# Side-chain substitutions in a minibinder directed at pyridoxamine 5'-phosphate oxidase

The target was an Actinomycetes pyridoxamine 5'-phosphate oxidase, or possibly one domain of it: MRTMLDLSREDCIRLLGAGIAGRVAVSTPTGPHIVPVNYAVDGESILVRTTAYSLLGTYGRDAQLCFEVDQFDYENQRGWSVSARGRAAFVDDPEELAEIGRHWEPRPWAEGQRNLVVRIPWTELSGRQLGGGWDPWAHLPVRRLA

The starting design was a 67-residue minibinder: HSEAEFLRAFRDFKRRFAAYLRRRRGEPPSPSGSSAEDLFYLFNMSPEEQADYQYAYQEFLYDFENQ

Backbone model:
């Protein structure tokens, strides 16, 4: 049986940089929900793109959120998970939004269609590793290109 | 290495990778080099580009740890 080990803050940050997609836990009036998201790291923040009508767009403003990303290799009983927690803010600066919008979408034609960027500046990072004696970032999912 | 050093190096890595994506797609270099524009490329990667990112990131980590 493999042991679960705590990851250092440094390891958590390195693993966050590797991922492309994860999930956010959001508290709603009907209870917690987990929503899958694409993300990026910017400074000490998780950035998530969503829409105003999503659960995250509806309930995420000024909310305490938890972002989580993981990778598990169940055949070899190895894996890791990293969680980042913080109070989210929506990116509302018109200059920053205009910069993002030049590249993320053409000008909107339809009422209400809009990308929304949520920033989660983390105040807590935690992570766990399944199994010892191996370097999690040495086992990142990399596809070879012919 | 300190956390601040890592975050600066990682920001530089992301800028270089966004430049690679522009070249791969035949797009002009970023005129401003803004971080918001670089994030756009990182949010909009194809599966092949995502694999390129993860490979490049592994190399970046190795280089950073062995400086």
């Amino acid at each position: 049986m493999r042991t679960m080990l705590d990851l250092s803050r440094e390891d958590c940050i390195r693993l966050l940089g590797a991922g492309i997609a994860g999930r956010v836990a959001v508290s709603t009036p009907t209870g917690p929900h987990i929503v899958p998201v694409n993300y990026a790291v910017d400074g000490e923040s998780i950035l998530v793109r969503t829409t105003a009508y999503s659960l995250l767009g509806t309930y995420g403003r000024d909310a305490q959120l938890c972002f989580e990303v993981d990778q598990f290799d169940y055949e070899n009983q190895r894996g890791w998970s990293v969680s980042a927690r913080g109070r989210a803010a929506f990116v509302d600066d018109p200059e920053e939004l205009a910069e993002i919008g030049r590249h993320w979408e053409p000008r909107p034609w339809a009422e209400g269609q809009r990308n929304l960027v949520v920033r989660i500046p983390w105040t807590e990072l935690s992570g766990r590793q399944l199994g010892g004696g191996w370097d999690p970032w040495a086992h990142l999912p990399v596809r070879r290109l012919a | 290495h300190s956390e601040a050093e890592f975050l600066r190096a990682f920001r530089d890595f992301k800028r270089r990778f966004a430049a690679y994506l522009r070249r791969r797609r035949g797009e002009p270099p970023s005129p401003s080099g803004s971080s918001a524009e670089d994030l756009f490329y990182l949010f909009n990667m194809s599966p092949e580009e995502q694999a390129d990112y993860q490979y490049a990131y592994q190399e970046f980590l190795y280089d950073f740890e062995n400086q």

The site comprised a target helix bearing Arg14 and Gly17, the adjoining Ile20, a strand region around Val41 and Leu47, a helical stretch from Glu96 to Trp104, and a loop beginning at Trp137. Three binder helices lay against it. All structures and effects reported here are model predictions, plausible but untested by experiment. Each variant was made from, and compared with, the best design so far, termed the working design.

1. p.Tyr57Phe was predicted to impair binding. In helix 3, the tyrosine had hydrogen-bonded to the backbone of target Arg14 and packed against Arg14, Gly17 and Ala18. Phenylalanine retained only the Gly17 and Ala18 contacts, suggesting that the hydroxyl anchored the ring.

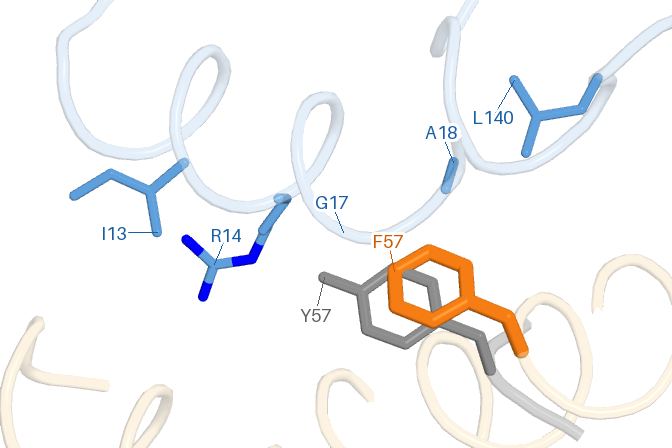
p.Tyr57Phe near target Arg14, Gly17 and Ala18, with the old side chain gray, the new one orange and target residues blue. Throughout, dashed lines are the polar contacts of just the one model drawn; the discussion ignores those that don't recur across predictions.

2. p.Glu37Val + p.Asp52Gln + p.Phe64Leu was expected to hurt severely, and no reliable binding arrangement emerged. Glu37 in helix 2 had hydrogen-bonded to target His103, whereas Asp52 and Phe64 only grazed the target. The damage could not be assigned to any one substitution.

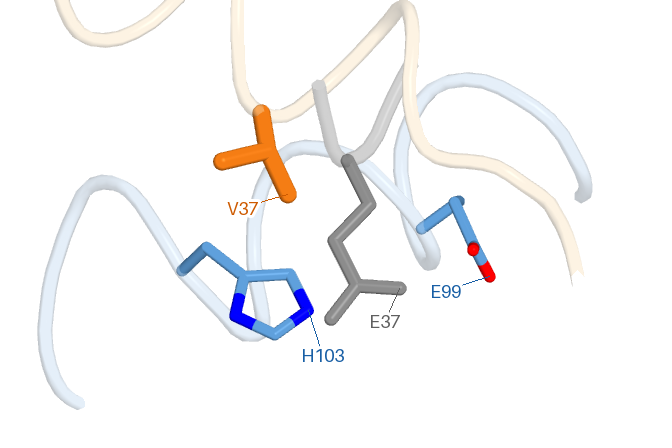
p.Glu37Val superimposed on the earlier pose, beside target Glu99 and His103.

3. For p.Leu61Met, the prediction was impaired binding. Both side chains packed against target Arg14 and Trp137, although binder Tyr57 lost its packing on Arg14. The branched, less flexible leucine may have fitted this space better.

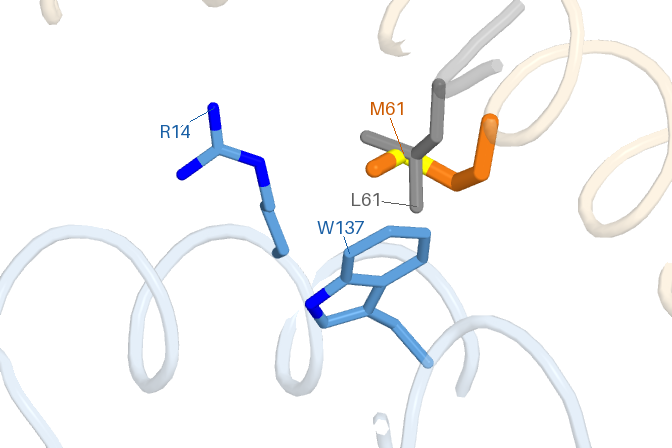
p.Leu61Met with target Arg14 and Trp137.

4. p.Glu37Ala + p.Leu39Trp + p.Glu48Ser left predicted binding essentially unchanged and was not adopted. Ala37 gave up the hydrogen bond to target His103 and rested on Glu99. Trp39 preserved the leucine's contacts with target Asp42 and Leu47 while also reaching Val91, Glu96, Ile100 and Arg119. Position 48 made no persistent contact in either form. Broader packing thus brought no net benefit in this combination.

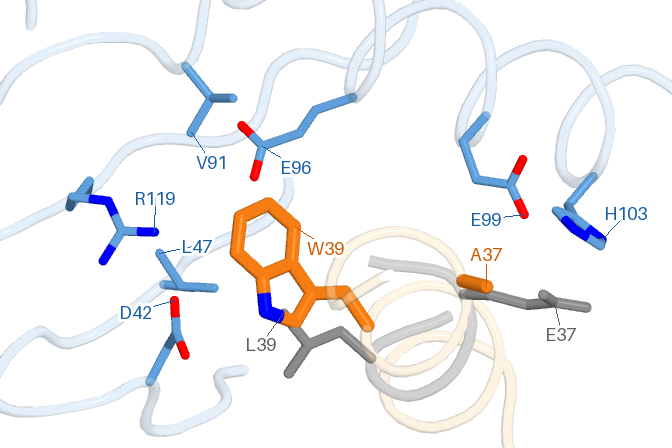
p.Leu39Trp and p.Glu37Ala among target Asp42, Leu47, Glu99 and His103.

5. p.Glu65Leu was expected to hurt binding. Near the end of helix 3, a salt bridge to target Arg14 gave way to packing on Trp137. The nonpolar contact apparently did not repay the loss of the charge pair.

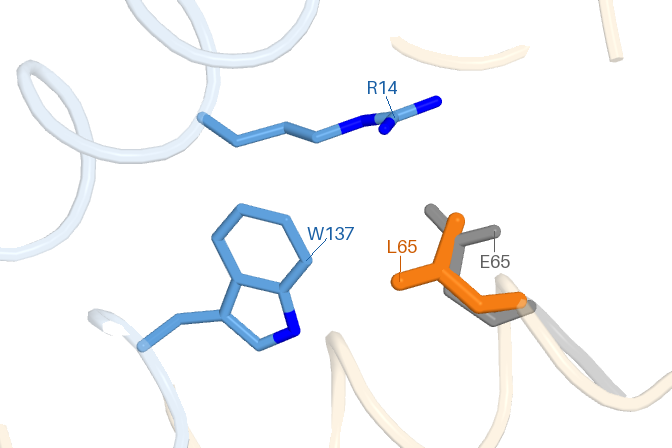
p.Glu65Leu beside target Arg14 and Trp137.

6. p.Glu37Gly + p.Phe43Thr + p.Glu65Asp was predicted to improve binding and became the working design. Gly37 scarcely met the target, and Asp65 preserved the salt bridge to target Arg14. At the end of helix 2, Thr43 still packed on target Tyr39 and Ala40 but relinquished Leu47, Val48 and Trp104. Binder Phe40 gained packing on target Arg49 as binder Asn44 lost its hydrogen bond to it. Smaller side chains may have let the helix settle differently, but no substitution was tested alone.

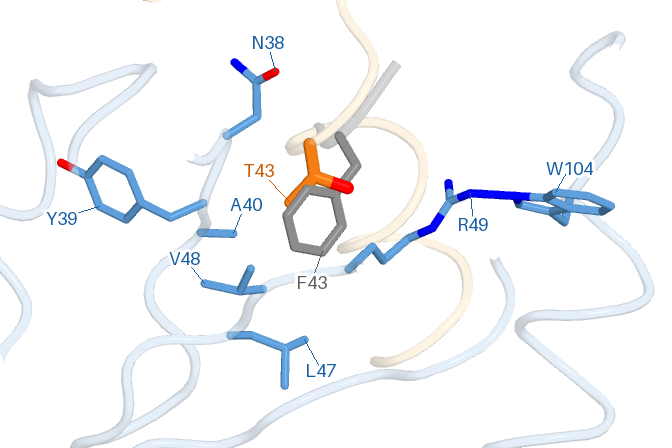
p.Phe43Thr with target Tyr39, Ala40, Leu47, Val48 and Trp104.

7. With p.Lys14Gln, binding was predicted to improve, and the substitution was carried forward. This helix 1 position hydrogen-bonded to the backbone of target Val41 both before and after, so the contacts did not explain the gain. A neutral amide may be less costly to bury than a charged amine.

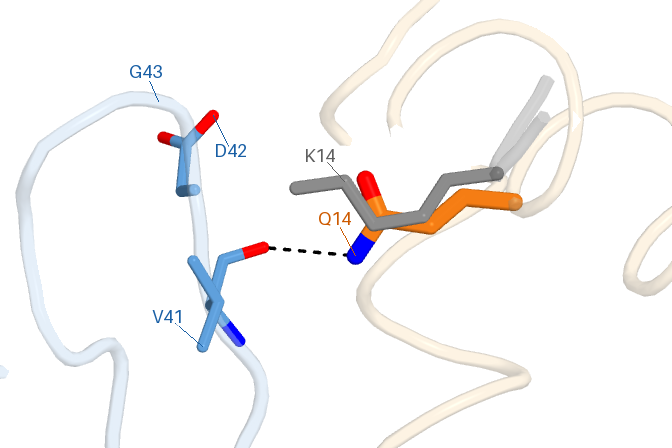
p.Lys14Gln beside target Val41, Asp42 and Gly43.

8. p.Leu7Ile + p.Gln58Ile + p.Leu61Ala was expected to hurt. Ile7 stayed on target Glu44 and added Gly43. Ile58 still packed on target Leu140 but could not reproduce the glutamine's hydrogen bonds to the backbone of Trp137 and Ala138. Ala61 fell short of target Arg14 and Trp137, and binder Asp65 came near the like-charged target Glu10. Any of these changes could have contributed.

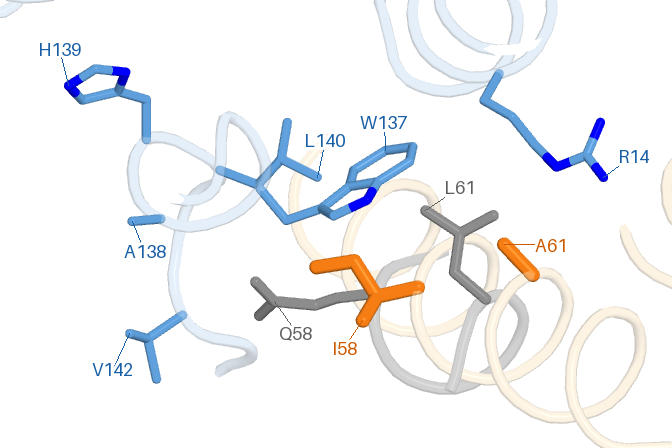
p.Gln58Ile and p.Leu61Ala near target Arg14, Trp137, Ala138 and Leu140.

9. p.Ala51Asn was predicted to impair binding greatly, leaving the binder without a dependable placement. The helix 3 alanine had only brushed target Val142, so lost contacts offered little explanation. A larger, polar group may have crowded the loop or destabilized the helix.

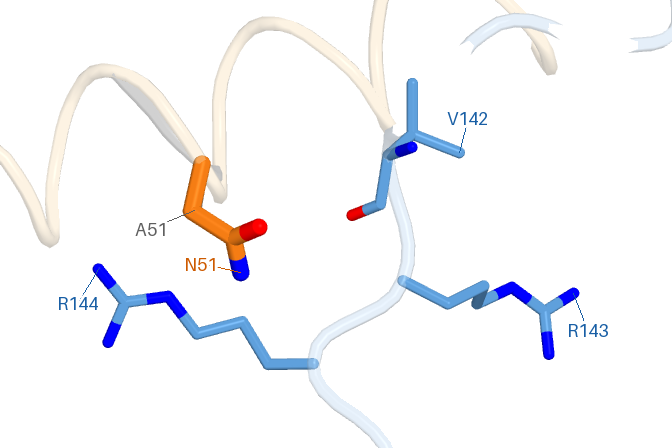
p.Ala51Asn overlaid on the earlier pose, near target Val142, Arg143 and Arg144.

10. A large impairment of binding was predicted for p.Gln54Glu, and the model found no convincing complex. The glutamine had packed against target Ile20 and Val142. Because glutamate is nearly identical in shape, a negative charge against these nonpolar residues was the likely cause.

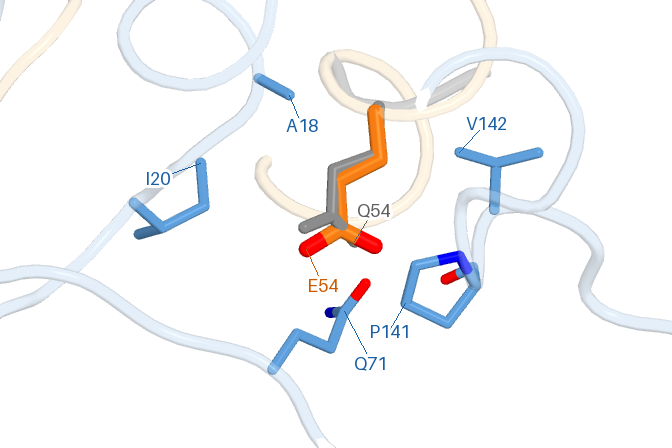
p.Gln54Glu placed on the earlier pose, with target Ala18, Ile20 and Val142.

11. p.Tyr41Asn + p.Tyr53Ser + p.Tyr57Asp was expected to hurt greatly, and its position on the target was uncertain. Tyr41 had been marginal to target His103. Tyr53 and Tyr57, however, had hydrogen-bonded to the backbone of target Gly17 and Arg14, respectively, and together covered the surface through Ile20. Short polar residues probably could do neither job, although the individual effects were not separated.

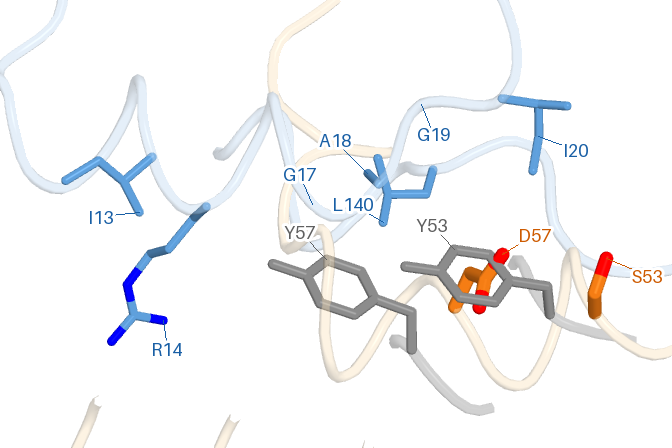
p.Tyr57Asp and p.Tyr53Ser superimposed on the earlier pose, near target Arg14, Gly17 and Ile20.

12. p.Glu3Pro + p.Leu7Lys + p.Tyr55Phe was predicted to impair binding. Pro3 forfeited the salt bridge to target Arg9 and packing on Ile13. Lys7 left target Glu44 and only skimmed Gly43, while Phe55 kept target Val142 but lost Arg143. A loosened helix 1 was one possible explanation.

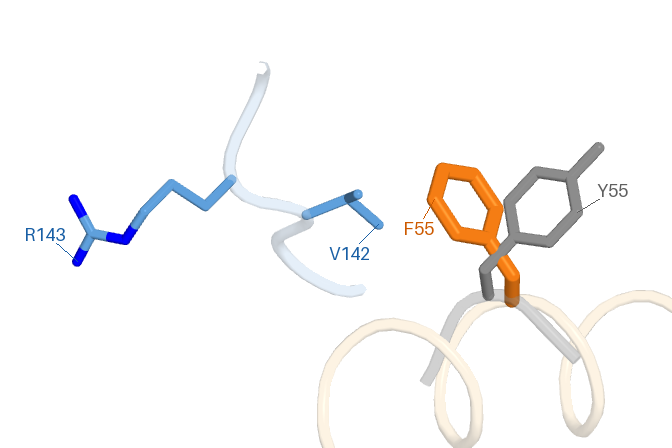
p.Tyr55Phe with target Val142 and Arg143.

13. p.Ala36Leu was expected to help, and it entered the working design. At the start of helix 2, alanine had hardly reached target Glu99 and Ile100. Leucine packed against Glu96 and Ile100, and binder Phe40 gained contacts with target Leu47 and Val117. The larger side chain seemed to fill an underused space and seat the helix more closely.

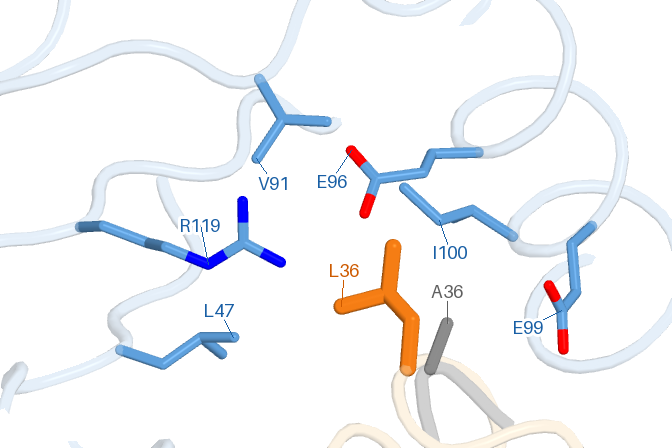
p.Ala36Leu among target Leu47, Glu96, Glu99 and Ile100.

14. p.Tyr55Asp made little difference to predicted binding and was not retained. The tyrosine had lain along target Pro141 to Arg144 and hydrogen-bonded to the Arg143 backbone, whereas aspartate made no lasting contact. Binder Tyr41 gained packing on target His103, while Gln54 and Tyr57 lost some of theirs. Despite their extent, the contacts of Tyr55 appeared dispensable.

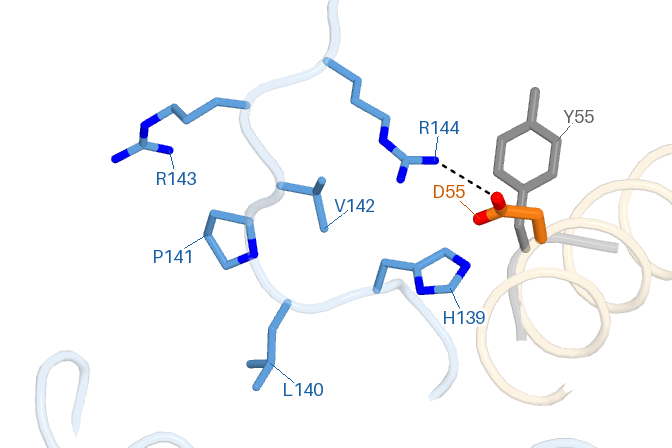
p.Tyr55Asp beside the target loop from His139 to Arg144.

15. Binding was predicted to be impaired by p.Phe6Trp + p.Tyr41Phe + p.Gln54Met. Trp6 remained on target Ile13 and Arg14, Met54 remained on Ile20, and Phe41 packed on His103. Elsewhere, binder Pro31, Phe40 and Tyr57 lost packing on target His103, Leu47 and Arg14, respectively. This suggested a shifted fit, without identifying the substitution responsible.

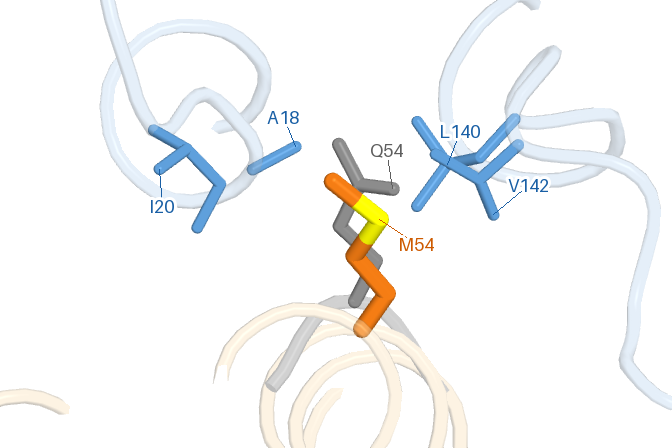
p.Gln54Met near target Ala18, Ile20, Leu140 and Val142.

16. p.Tyr57Gln was expected to hurt badly, with no trustworthy pose obtained. Glutamine can donate hydrogen bonds but lacks the tyrosine's reach and flat surface against target Arg14, Gly17 and Ala18. The milder loss with phenylalanine implied that ring and hydroxyl both mattered.

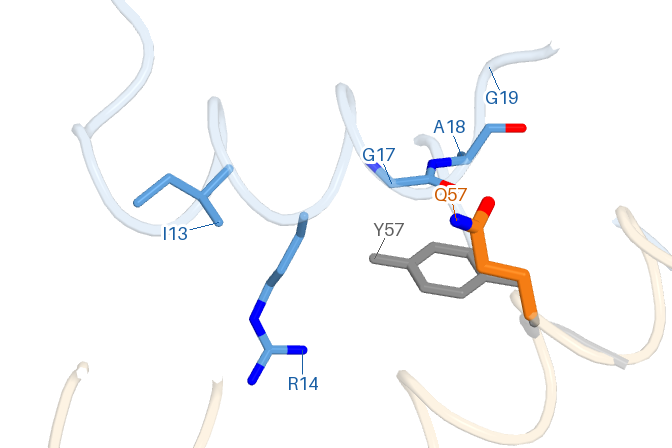
p.Tyr57Gln overlaid on the earlier pose, with target Arg14, Gly17 and Ala18.

17. p.Asp65Ile was predicted to impair binding markedly. Isoleucine packed on target Arg14 and Trp137 but could not form the salt bridge to Arg14, and binder Pro31, Phe40 and Tyr55 also lost contacts. Together with the leucine variant, this pointed to a need for negative charge here.

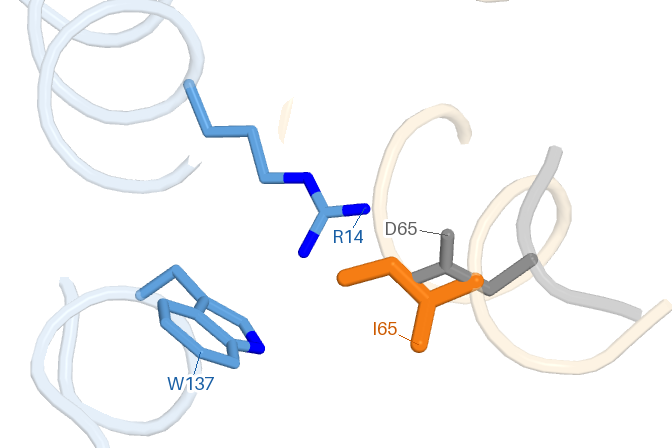
p.Asp65Ile beside target Arg14 and Trp137.

The best design overall was variant 13, carrying p.Lys14Gln + p.Ala36Leu + p.Glu37Gly + p.Phe43Thr + p.Glu65Asp. Its interface was modelled with confidence, and it was predicted to bind far better than the starting design.

Its sequence was: HSEAEFLRAFRDFQRRFAAYLRRRRGEPPSPSGSSLGDLFYLTNMSPEEQADYQYAYQEFLYDFDNQ

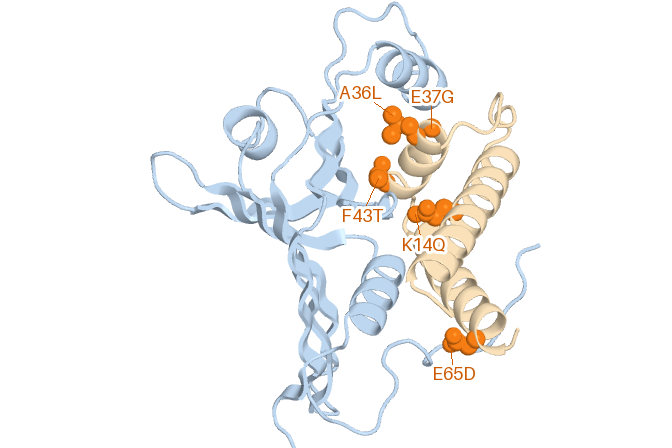
The final complex, with the target pale blue, the binder pale orange and side chains differing from the start as orange spheres.

Taken together, the predictions favored a binder organized around target Arg14, with tyrosine at binder position 57, leucine at 61 and an acidic residue at 65. Tyr53 extended this surface to target Gly17 and Ile20, although it was never changed alone. In helix 2, leucine at 36 was preferred against target Ile100, beside the packing of binder Phe40, while Gly37 and Thr43 were favored only as part of a combination. In helix 1, glutamine at 14 suited the backbone of target Val41 better than lysine. Position 55 tolerated the loss of its contacts. The predictions argued against a hydrophobic residue at 65, loss of the ring or hydroxyl at 57, a negative charge at 54, and asparagine in place of the small alanine at 51.